# Substitutions in a minibinder against Microbacterium alcohol dehydrogenase

Target, alcohol dehydrogenase from Microbacterium (possibly a single domain): MRERLCSKVGCAREAVTTLTFDYGDQMAALGPLGGGTDPHAHDLCAIHTDRLSVPKGWVVIRHETLRV

Starting minibinder, 94 residues: SIIETIERLANIHASIMSRAQKDPGSKRLARELAATALRLAELLKEAREEGGASQEEEDIMAFIRFMAIDGAHLLKQNGKDEKIVDRAMRILNQ

This is the structural model for those sequences.
Amino acid sequence: MRERLCSKVGCAREAVTTLTFDYGDQMAALGPLGGGTDPHAHDLCAIHTDRLSVPKGWVVIRHETLRV
Amino acid sequence: SIIETIERLANIHASIMSRAQKDPGSKRLARELAATALRLAELLKEAREEGGASQEEEDIMAFIRFMAIDGAHLLKQNGKDEKIVDRAMRILNQ
């Protein structure tokens, strides 16, 4: 059985987004669920996508907002 | 507070990640990355066991946990510091 589950500790919901990091620019990117081949990508469910909180100095880029 | 310590270490970890991605052959950067990943893993575990964090603080710690995992994965890809990486991943997966 192949499942794409949320990577948040204790969450068993199905993932709907993929989180990736740009450490040089301190950017967290949220986009469509990827192909599952990037070991540095982190899958998130809808709840944890909406609740993502970042440390000071970081910004979040959401694909949905970029498609306006 | 322990959360403030975690955030400061996360910023150091992120800086090392940025440099390590650009210089994958550096043994110094690899050692520094392994140390910060392991220390983050330990501190995140301590904060979880202590309790009392707000929801926002829990969500920030979850974000920082992903950063520590990234560091461990980068080192594993480069075949560096495998014992420290394995220890960090065991703690992070608890």

The target site combines a hydrophobic surface around Phe21, Leu52, Pro55 and Trp58 with more polar residues, including Lys8, Tyr23, His40, His42 and Arg51. The binder meets it mainly through helix 3, with help from helix 1. All structures and binding changes described here are computational predictions, not experimental observations.

## Mutant 1

Problem: Would changing the binder's isoleucine 60 to leucine improve on the starting design?

Solution: Yes, an improvement is predicted, and this mutant becomes the current lead. The helix 3 side chain keeps target Ser53 and Pro55 and adds Val54, while binder Glu7 gains contacts with target Pro55 and Lys56. Leucine branches farther from the backbone, which may fit this loop better.

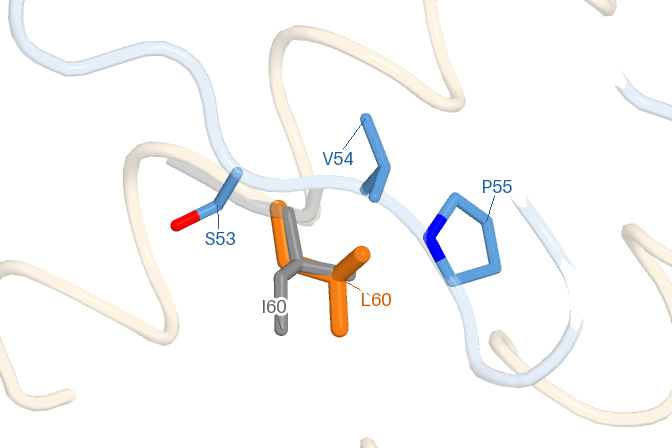
Isoleucine 60 (gray) to leucine (orange), with target Ser53, Val54 and Pro55 (blue). In every panel, a dashed line is a polar contact in that particular model; the text goes by what most predictions agree on, which may be fewer bonds.

## Mutant 2

Problem: What is the verdict on methionine 17 to tyrosine?

Solution: Neutral in the prediction, so the current lead stays. Either helix 1 side chain rests against target Tyr23, and the ring finds no new partner.

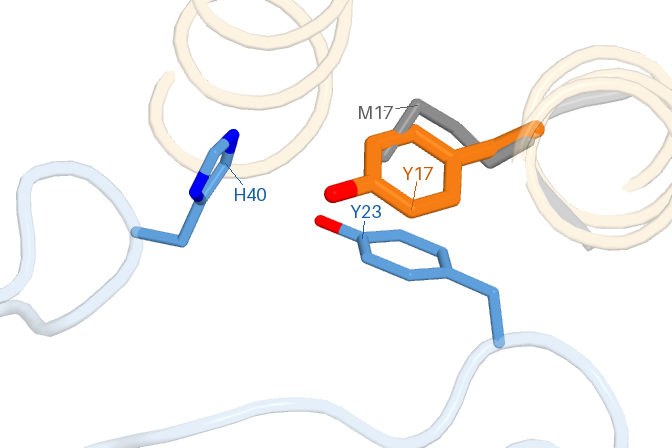
Methionine 17 to tyrosine, with target Tyr23 and His40.

## Mutant 3

Problem: Does methionine 67 to tyrosine make the design bind better?

Solution: No, predicted binding is far worse. This helix 3 position keeps target Phe21, Tyr23 and Trp58 and adds Pro55, but binder Phe63 trades target Trp58 for Ser53. A rigid ring probably crowds a space that flexible methionine fills comfortably.

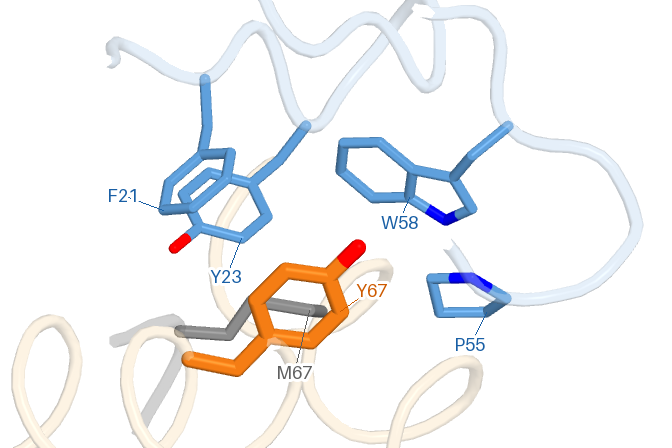
Methionine 67 to tyrosine, with target Phe21, Tyr23, Pro55 and Trp58.

## Mutant 4

Problem: Is glutamate 56 to histidine an upgrade or a downgrade?

Solution: Neither; it is computed to be a sideways move and is not kept. On helix 3, glutamate only grazes target Ser53, whereas histidine hydrogen-bonds to it. Binder Glu7 loses its packing against target Lys56, perhaps offsetting that gain.

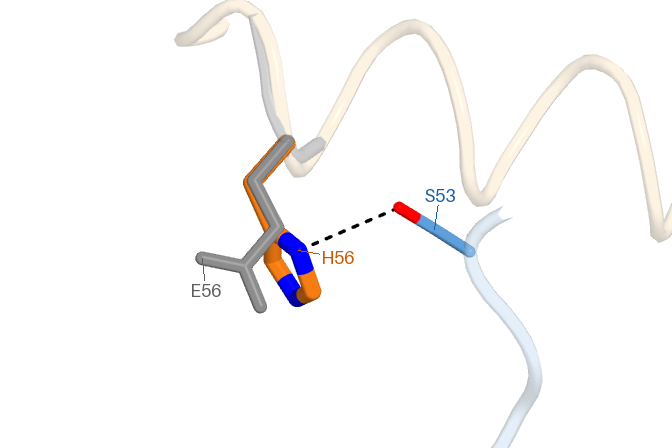
Glutamate 56 to histidine, with target Ser53.

## Mutant 5

Problem: Is the alanine 62 to glutamate mutant worse at binding than the current lead?

Solution: No, it is modelled as equivalent, and alanine stays. Both helix 3 residues touch target Lys8, and glutamate adds a hydrogen bond to the backbone of target Val9. That bond may only repay the cost of drawing a charged group out of water.

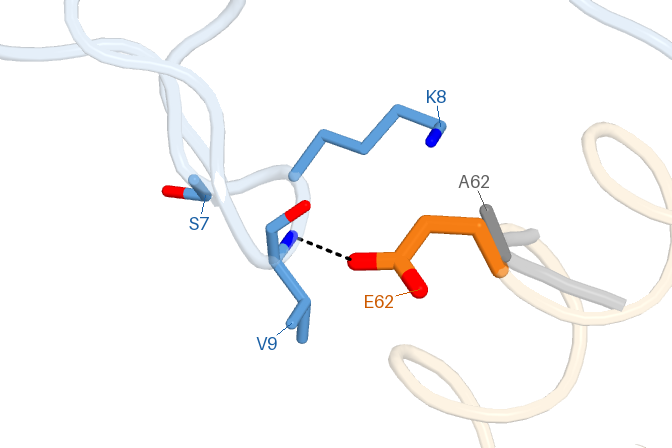
Alanine 62 to glutamate, with target Ser7, Lys8 and Val9.

## Mutant 6

Problem: Does aspartate 70 to histidine leave the target more firmly bound?

Solution: No, less firmly, according to the prediction. This helix 3 residue still hydrogen-bonds to target Tyr23 but exchanges its bond to His42 for one to Asp38. Contacts shift elsewhere too, with binder Ala14, Gln55 and Arg65 losing partners, suggesting that the larger ring changes how the binder sits.

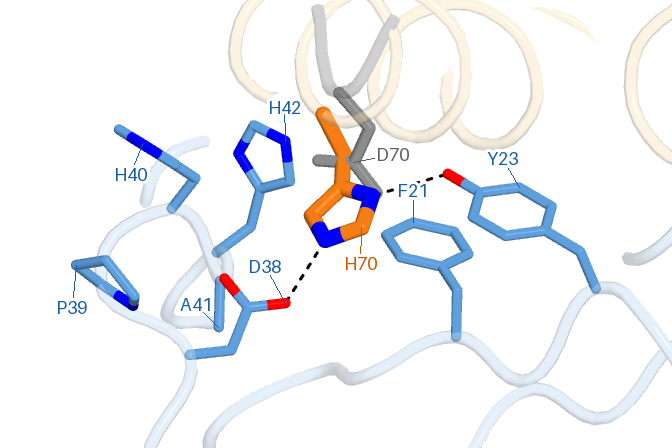
Aspartate 70 to histidine, with target Tyr23, Asp38, His40 and His42.

## Mutant 7

Problem: Would combining glutamine 55 to isoleucine, leucine 60 to threonine and isoleucine 69 to glutamate improve the current lead?

Solution: No, a setback is predicted. Along helix 3, positions 55 and 69 nearly let go of target Arg51 and His42, respectively. Binder Thr60 hydrogen-bonds to target Ser53 but loses Val54, and binder Glu7 leaves target Pro55 and Lys56. No single substitution can be assigned the blame.

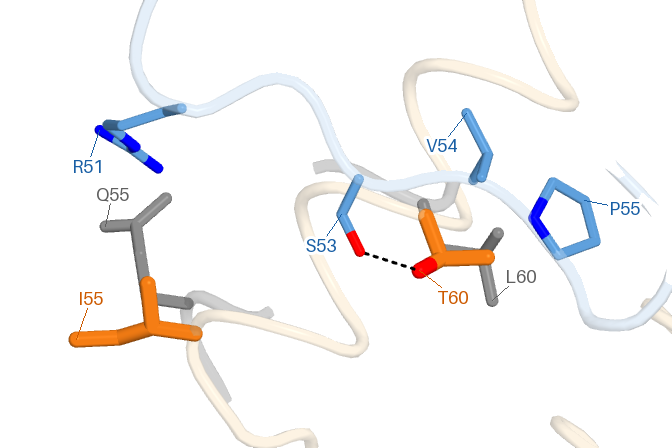
Leucine 60 to threonine and glutamine 55 to isoleucine, with target Arg51, Ser53, Val54 and Pro55.

## Mutant 8

Problem: What is the verdict on leucine 60 to valine, phenylalanine 63 to aspartate and phenylalanine 66 to tryptophan together?

Solution: Highly detrimental to predicted binding. On helix 3, Phe63 contacts target Leu19, Phe21, Ala28, Leu52, Val54, Pro55 and Trp58, whereas aspartate retains only Phe21. Binder Val60 and Trp66 keep their predecessors' partners. A charge in this hydrophobic pocket is a plausible cause, though the combination cannot isolate it.

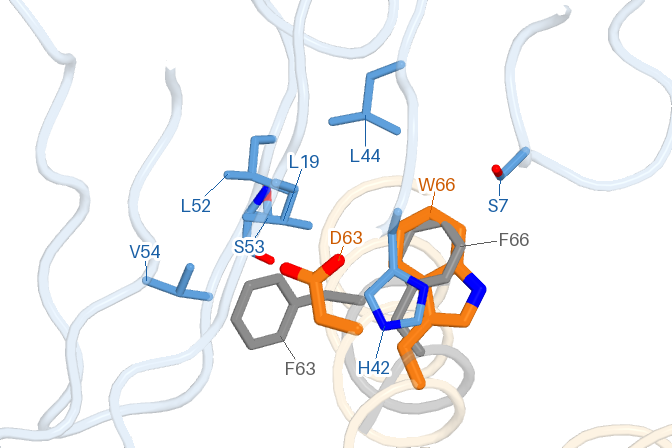
Phenylalanine 66 to tryptophan and phenylalanine 63 to aspartate, with target Leu19, His42, Leu44 and Leu52.

## Mutant 9

Problem: Does phenylalanine 63 to tryptophan make the design bind better?

Solution: No, computed binding is much worse. Tryptophan gains the target's loop residue Ser53 but loses Leu19 and Ala28 on the strands. The bigger ring apparently cannot settle as deeply, so being aromatic is not enough here.

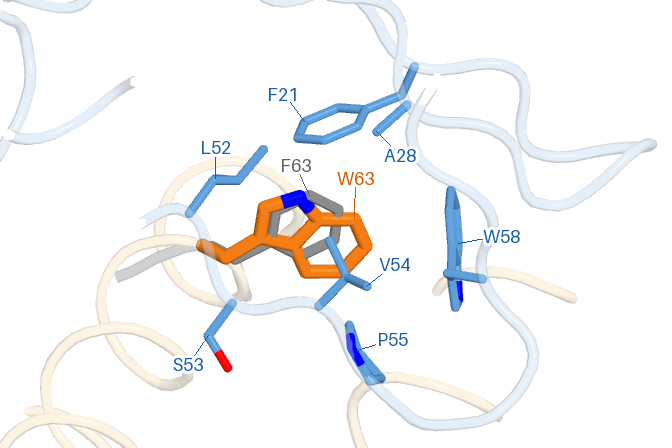
Phenylalanine 63 to tryptophan, with target Phe21, Ala28, Leu52, Ser53 and Trp58.

## Mutant 10

Problem: Is aspartate 70 to asparagine an upgrade or a downgrade?

Solution: A predicted upgrade, and it joins Leu60 in the current lead. Asparagine gives up contact with target Phe21, keeps the hydrogen bonds to Tyr23 and His42, and adds one to the His40 backbone. Its amide is about the size of aspartate's carboxylate but is neutral and can donate hydrogen bonds, which likely explains the gain.

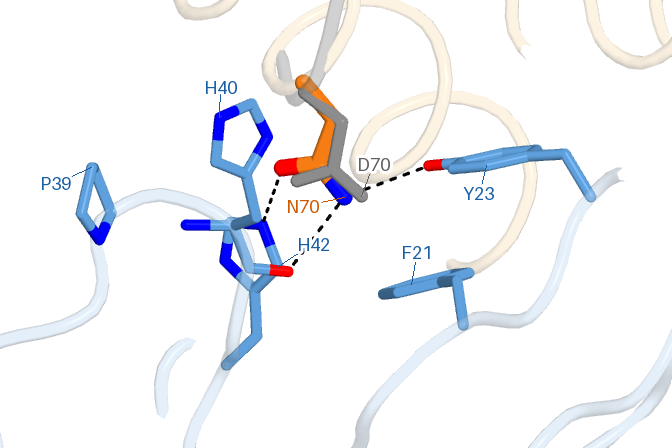
Aspartate 70 to asparagine, with target Phe21, Tyr23, His40 and His42.

## Mutant 11

Problem: Is the phenylalanine 66 to threonine mutant worse at binding than the current lead?

Solution: Yes, it is modelled as far worse. Phenylalanine spans target Ser7, Leu19, Phe21, His42 and Leu44, while threonine reaches only Phe21 and His42. Binder Asp59, Arg65 and Ile69 also lose packing. The small polar side chain probably leaves this largely hydrophobic patch unfilled.

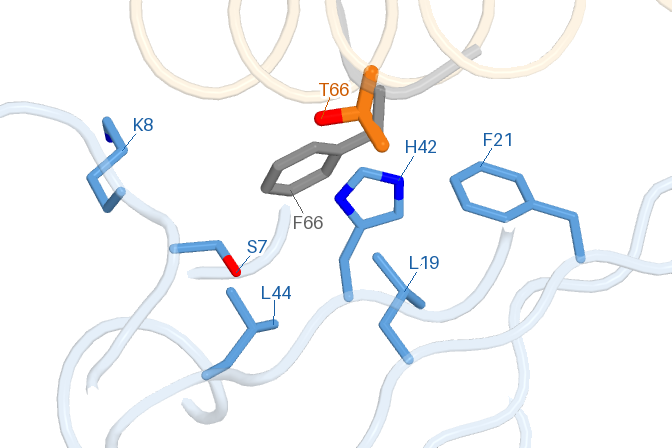
Phenylalanine 66 to threonine, with target Ser7, Leu19, Phe21, His42 and Leu44.

## Mutant 12

Problem: Does serine 18 to isoleucine give a firmer hold on the target?

Solution: No, the expected hold is much weaker. This helix 1 position keeps target Tyr23 and adds Gly24, but binder Asn70 and Gln77 both lose hydrogen bonds to target His40. The added bulk may push that polar network out of alignment.

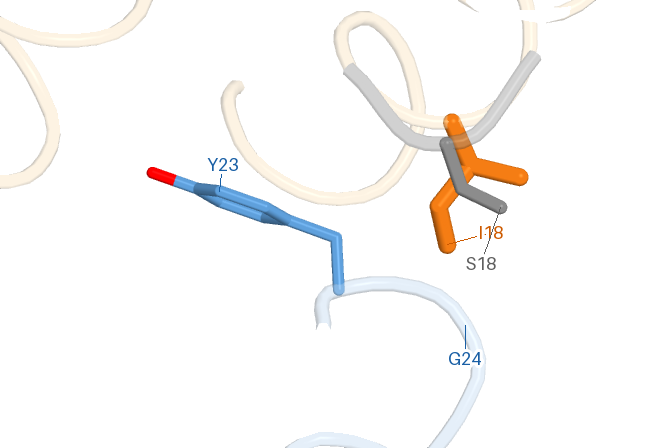
Serine 18 to isoleucine, with target Tyr23 and Gly24.

## Mutant 13

Problem: Would changing asparagine 11 to tryptophan improve the current lead?

Solution: No, a large setback is predicted. From helix 1, asparagine hydrogen-bonds to target Gln26, Trp58 and the Lys56 backbone. Tryptophan lies against these residues and Gly57 but preserves only the backbone bond. Broader contact seems a poor exchange for well-placed hydrogen bonds.

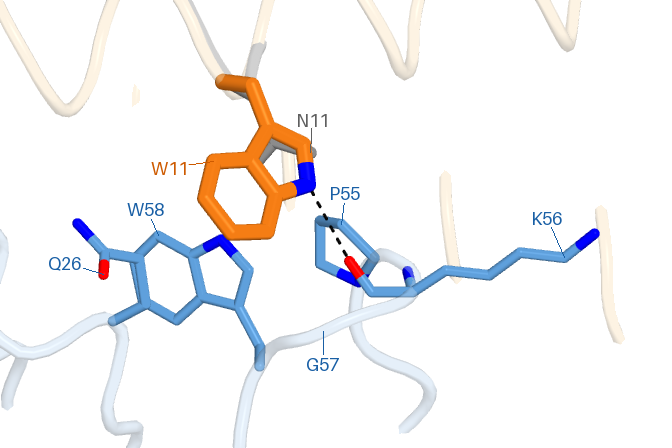
Asparagine 11 to tryptophan, with target Gln26, Lys56, Gly57 and Trp58.

## Mutant 14

Problem: What is the verdict on phenylalanine 66 to arginine, methionine 67 to lysine and asparagine 70 to threonine together?

Solution: Severely detrimental in the prediction. The mutant cannot be placed reliably on the target, so contacts offer no explanation. Positive charges facing target Phe21 and its hydrophobic neighbours are plausibly costly, but each substitution's share is unknown.

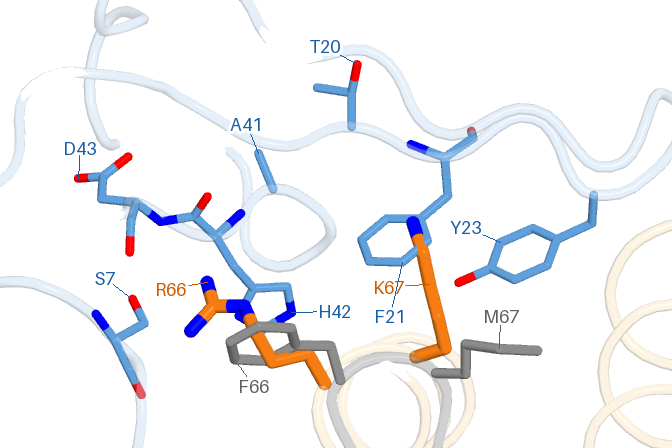
Phenylalanine 66 to arginine and methionine 67 to lysine, overlaid on the current lead's pose, with target Phe21, Tyr23 and His42.

## Mutant 15

Problem: Does phenylalanine 66 to arginine alone make the design bind better?

Solution: No, predicted binding falls sharply. Arginine hydrogen-bonds to target Ser7 and the Ala41 backbone but abandons Leu19 and Leu44, just as threonine does. Polar bonds apparently cannot replace the ring's cover over those leucines. This substitution could by itself account for much of the loss in mutant 14.

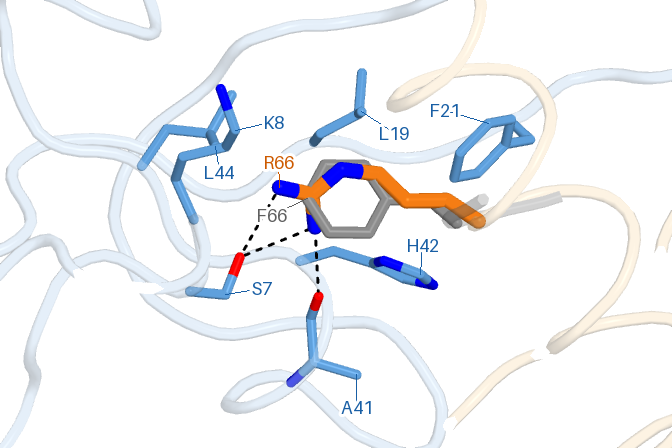
Phenylalanine 66 to arginine, with target Ser7, Leu19, Ala41 and Leu44.

## Mutant 16

Problem: Is alanine 62 to tryptophan an upgrade or a downgrade?

Solution: A computed downgrade. Tryptophan keeps target Lys8 and adds Leu44, His48 and Leu52, while binder Ile69 loses target His42. These contacts do not clearly explain the result, though the bulky ring may lift helix 3.

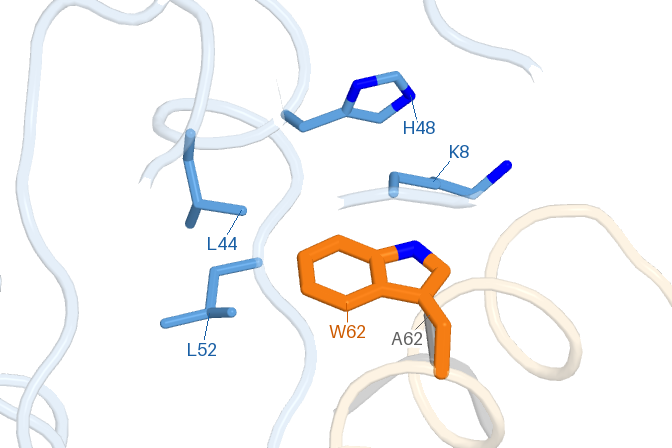
Alanine 62 to tryptophan, with target Lys8, Leu44, His48 and Leu52.

## Mutant 17

Problem: Is a mutant combining glutamate 7 to aspartate, histidine 73 to threonine and valine 85 to alanine worse than the current lead?

Solution: No, it is predicted to bind better and becomes the current lead. On helix 1, Asp7 keeps target Pro55 and the hydrogen bond to the Lys56 backbone, though it no longer packs against Lys56. On helix 3, Thr73 loses a hydrogen bond to the backbone of target Pro39, still touches that residue and adds His40. Position 85, on helix 4, has no consistent target contact before or after. The contacts leave the gain unexplained, and the credit belongs to the set.

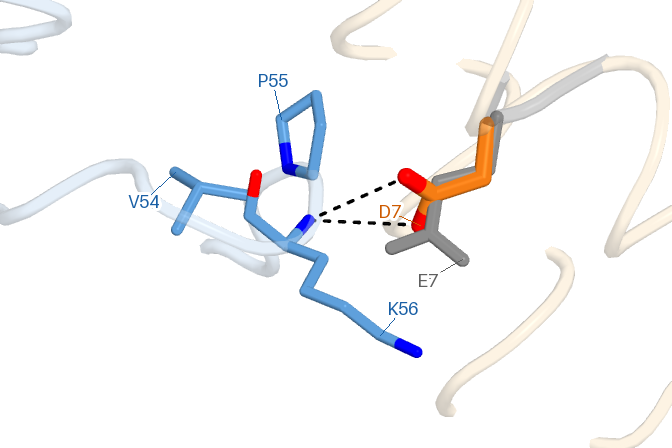
Glutamate 7 to aspartate, with target Val54, Pro55 and Lys56.

## Mutant 18

Problem: Does asparagine 70 to glutamate leave the target more firmly bound?

Solution: No, far less firmly in the model. Glutamate hydrogen-bonds to target Tyr23 and His42 but loses the bond to the His40 backbone, and binder Thr73 slips off target Pro39. Together with the aspartate and histidine results, this suggests a preference for a compact, neutral hydrogen-bond donor.

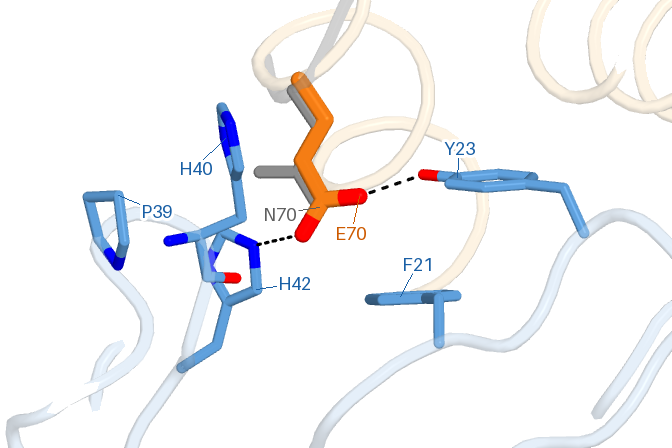
Asparagine 70 to glutamate, with target Tyr23, Pro39, His40 and His42.

## The final design and what the target wants

Mutant 17 is the best overall, with far better predicted binding than the start. It carries glutamate 7 to aspartate, isoleucine 60 to leucine, aspartate 70 to asparagine, histidine 73 to threonine and valine 85 to alanine.

Final sequence: SIIETIDRLANIHASIMSRAQKDPGSKRLARELAATALRLAELLKEAREEGGASQEEEDLMAFIRFMAINGATLLKQNGKDEKIADRAMRILNQ

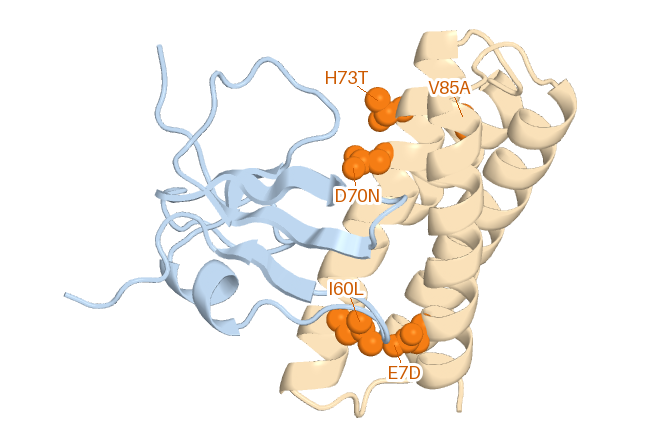
The final complex, with the target pale blue, the binder pale orange and side chains that differ from the start as orange spheres.

The predictions favor a closely fitted hydrophobic face on binder helix 3: phenylalanine at 63 and 66, flexible methionine at 67, and leucine at 60 against the target's Ser53 to Pro55 loop. Around that core, they favor asparagine at binder positions 11 and 70 for hydrogen bonding, and a small residue at 18. Binder Asp7, Thr73 and Ala85 are supported only as a group, while Tyr17, His56 and Glu62 are each tolerated without benefit.

The predictions disfavor small polar or charged replacements in the hydrophobic core, and histidine or a negative charge at binder position 70. They also argue against adding bulky rings at 11, 62 or 67, enlarging the ring at 63, or placing isoleucine at 18. On this target, a side chain that fits appears to matter more than one that touches extra residues.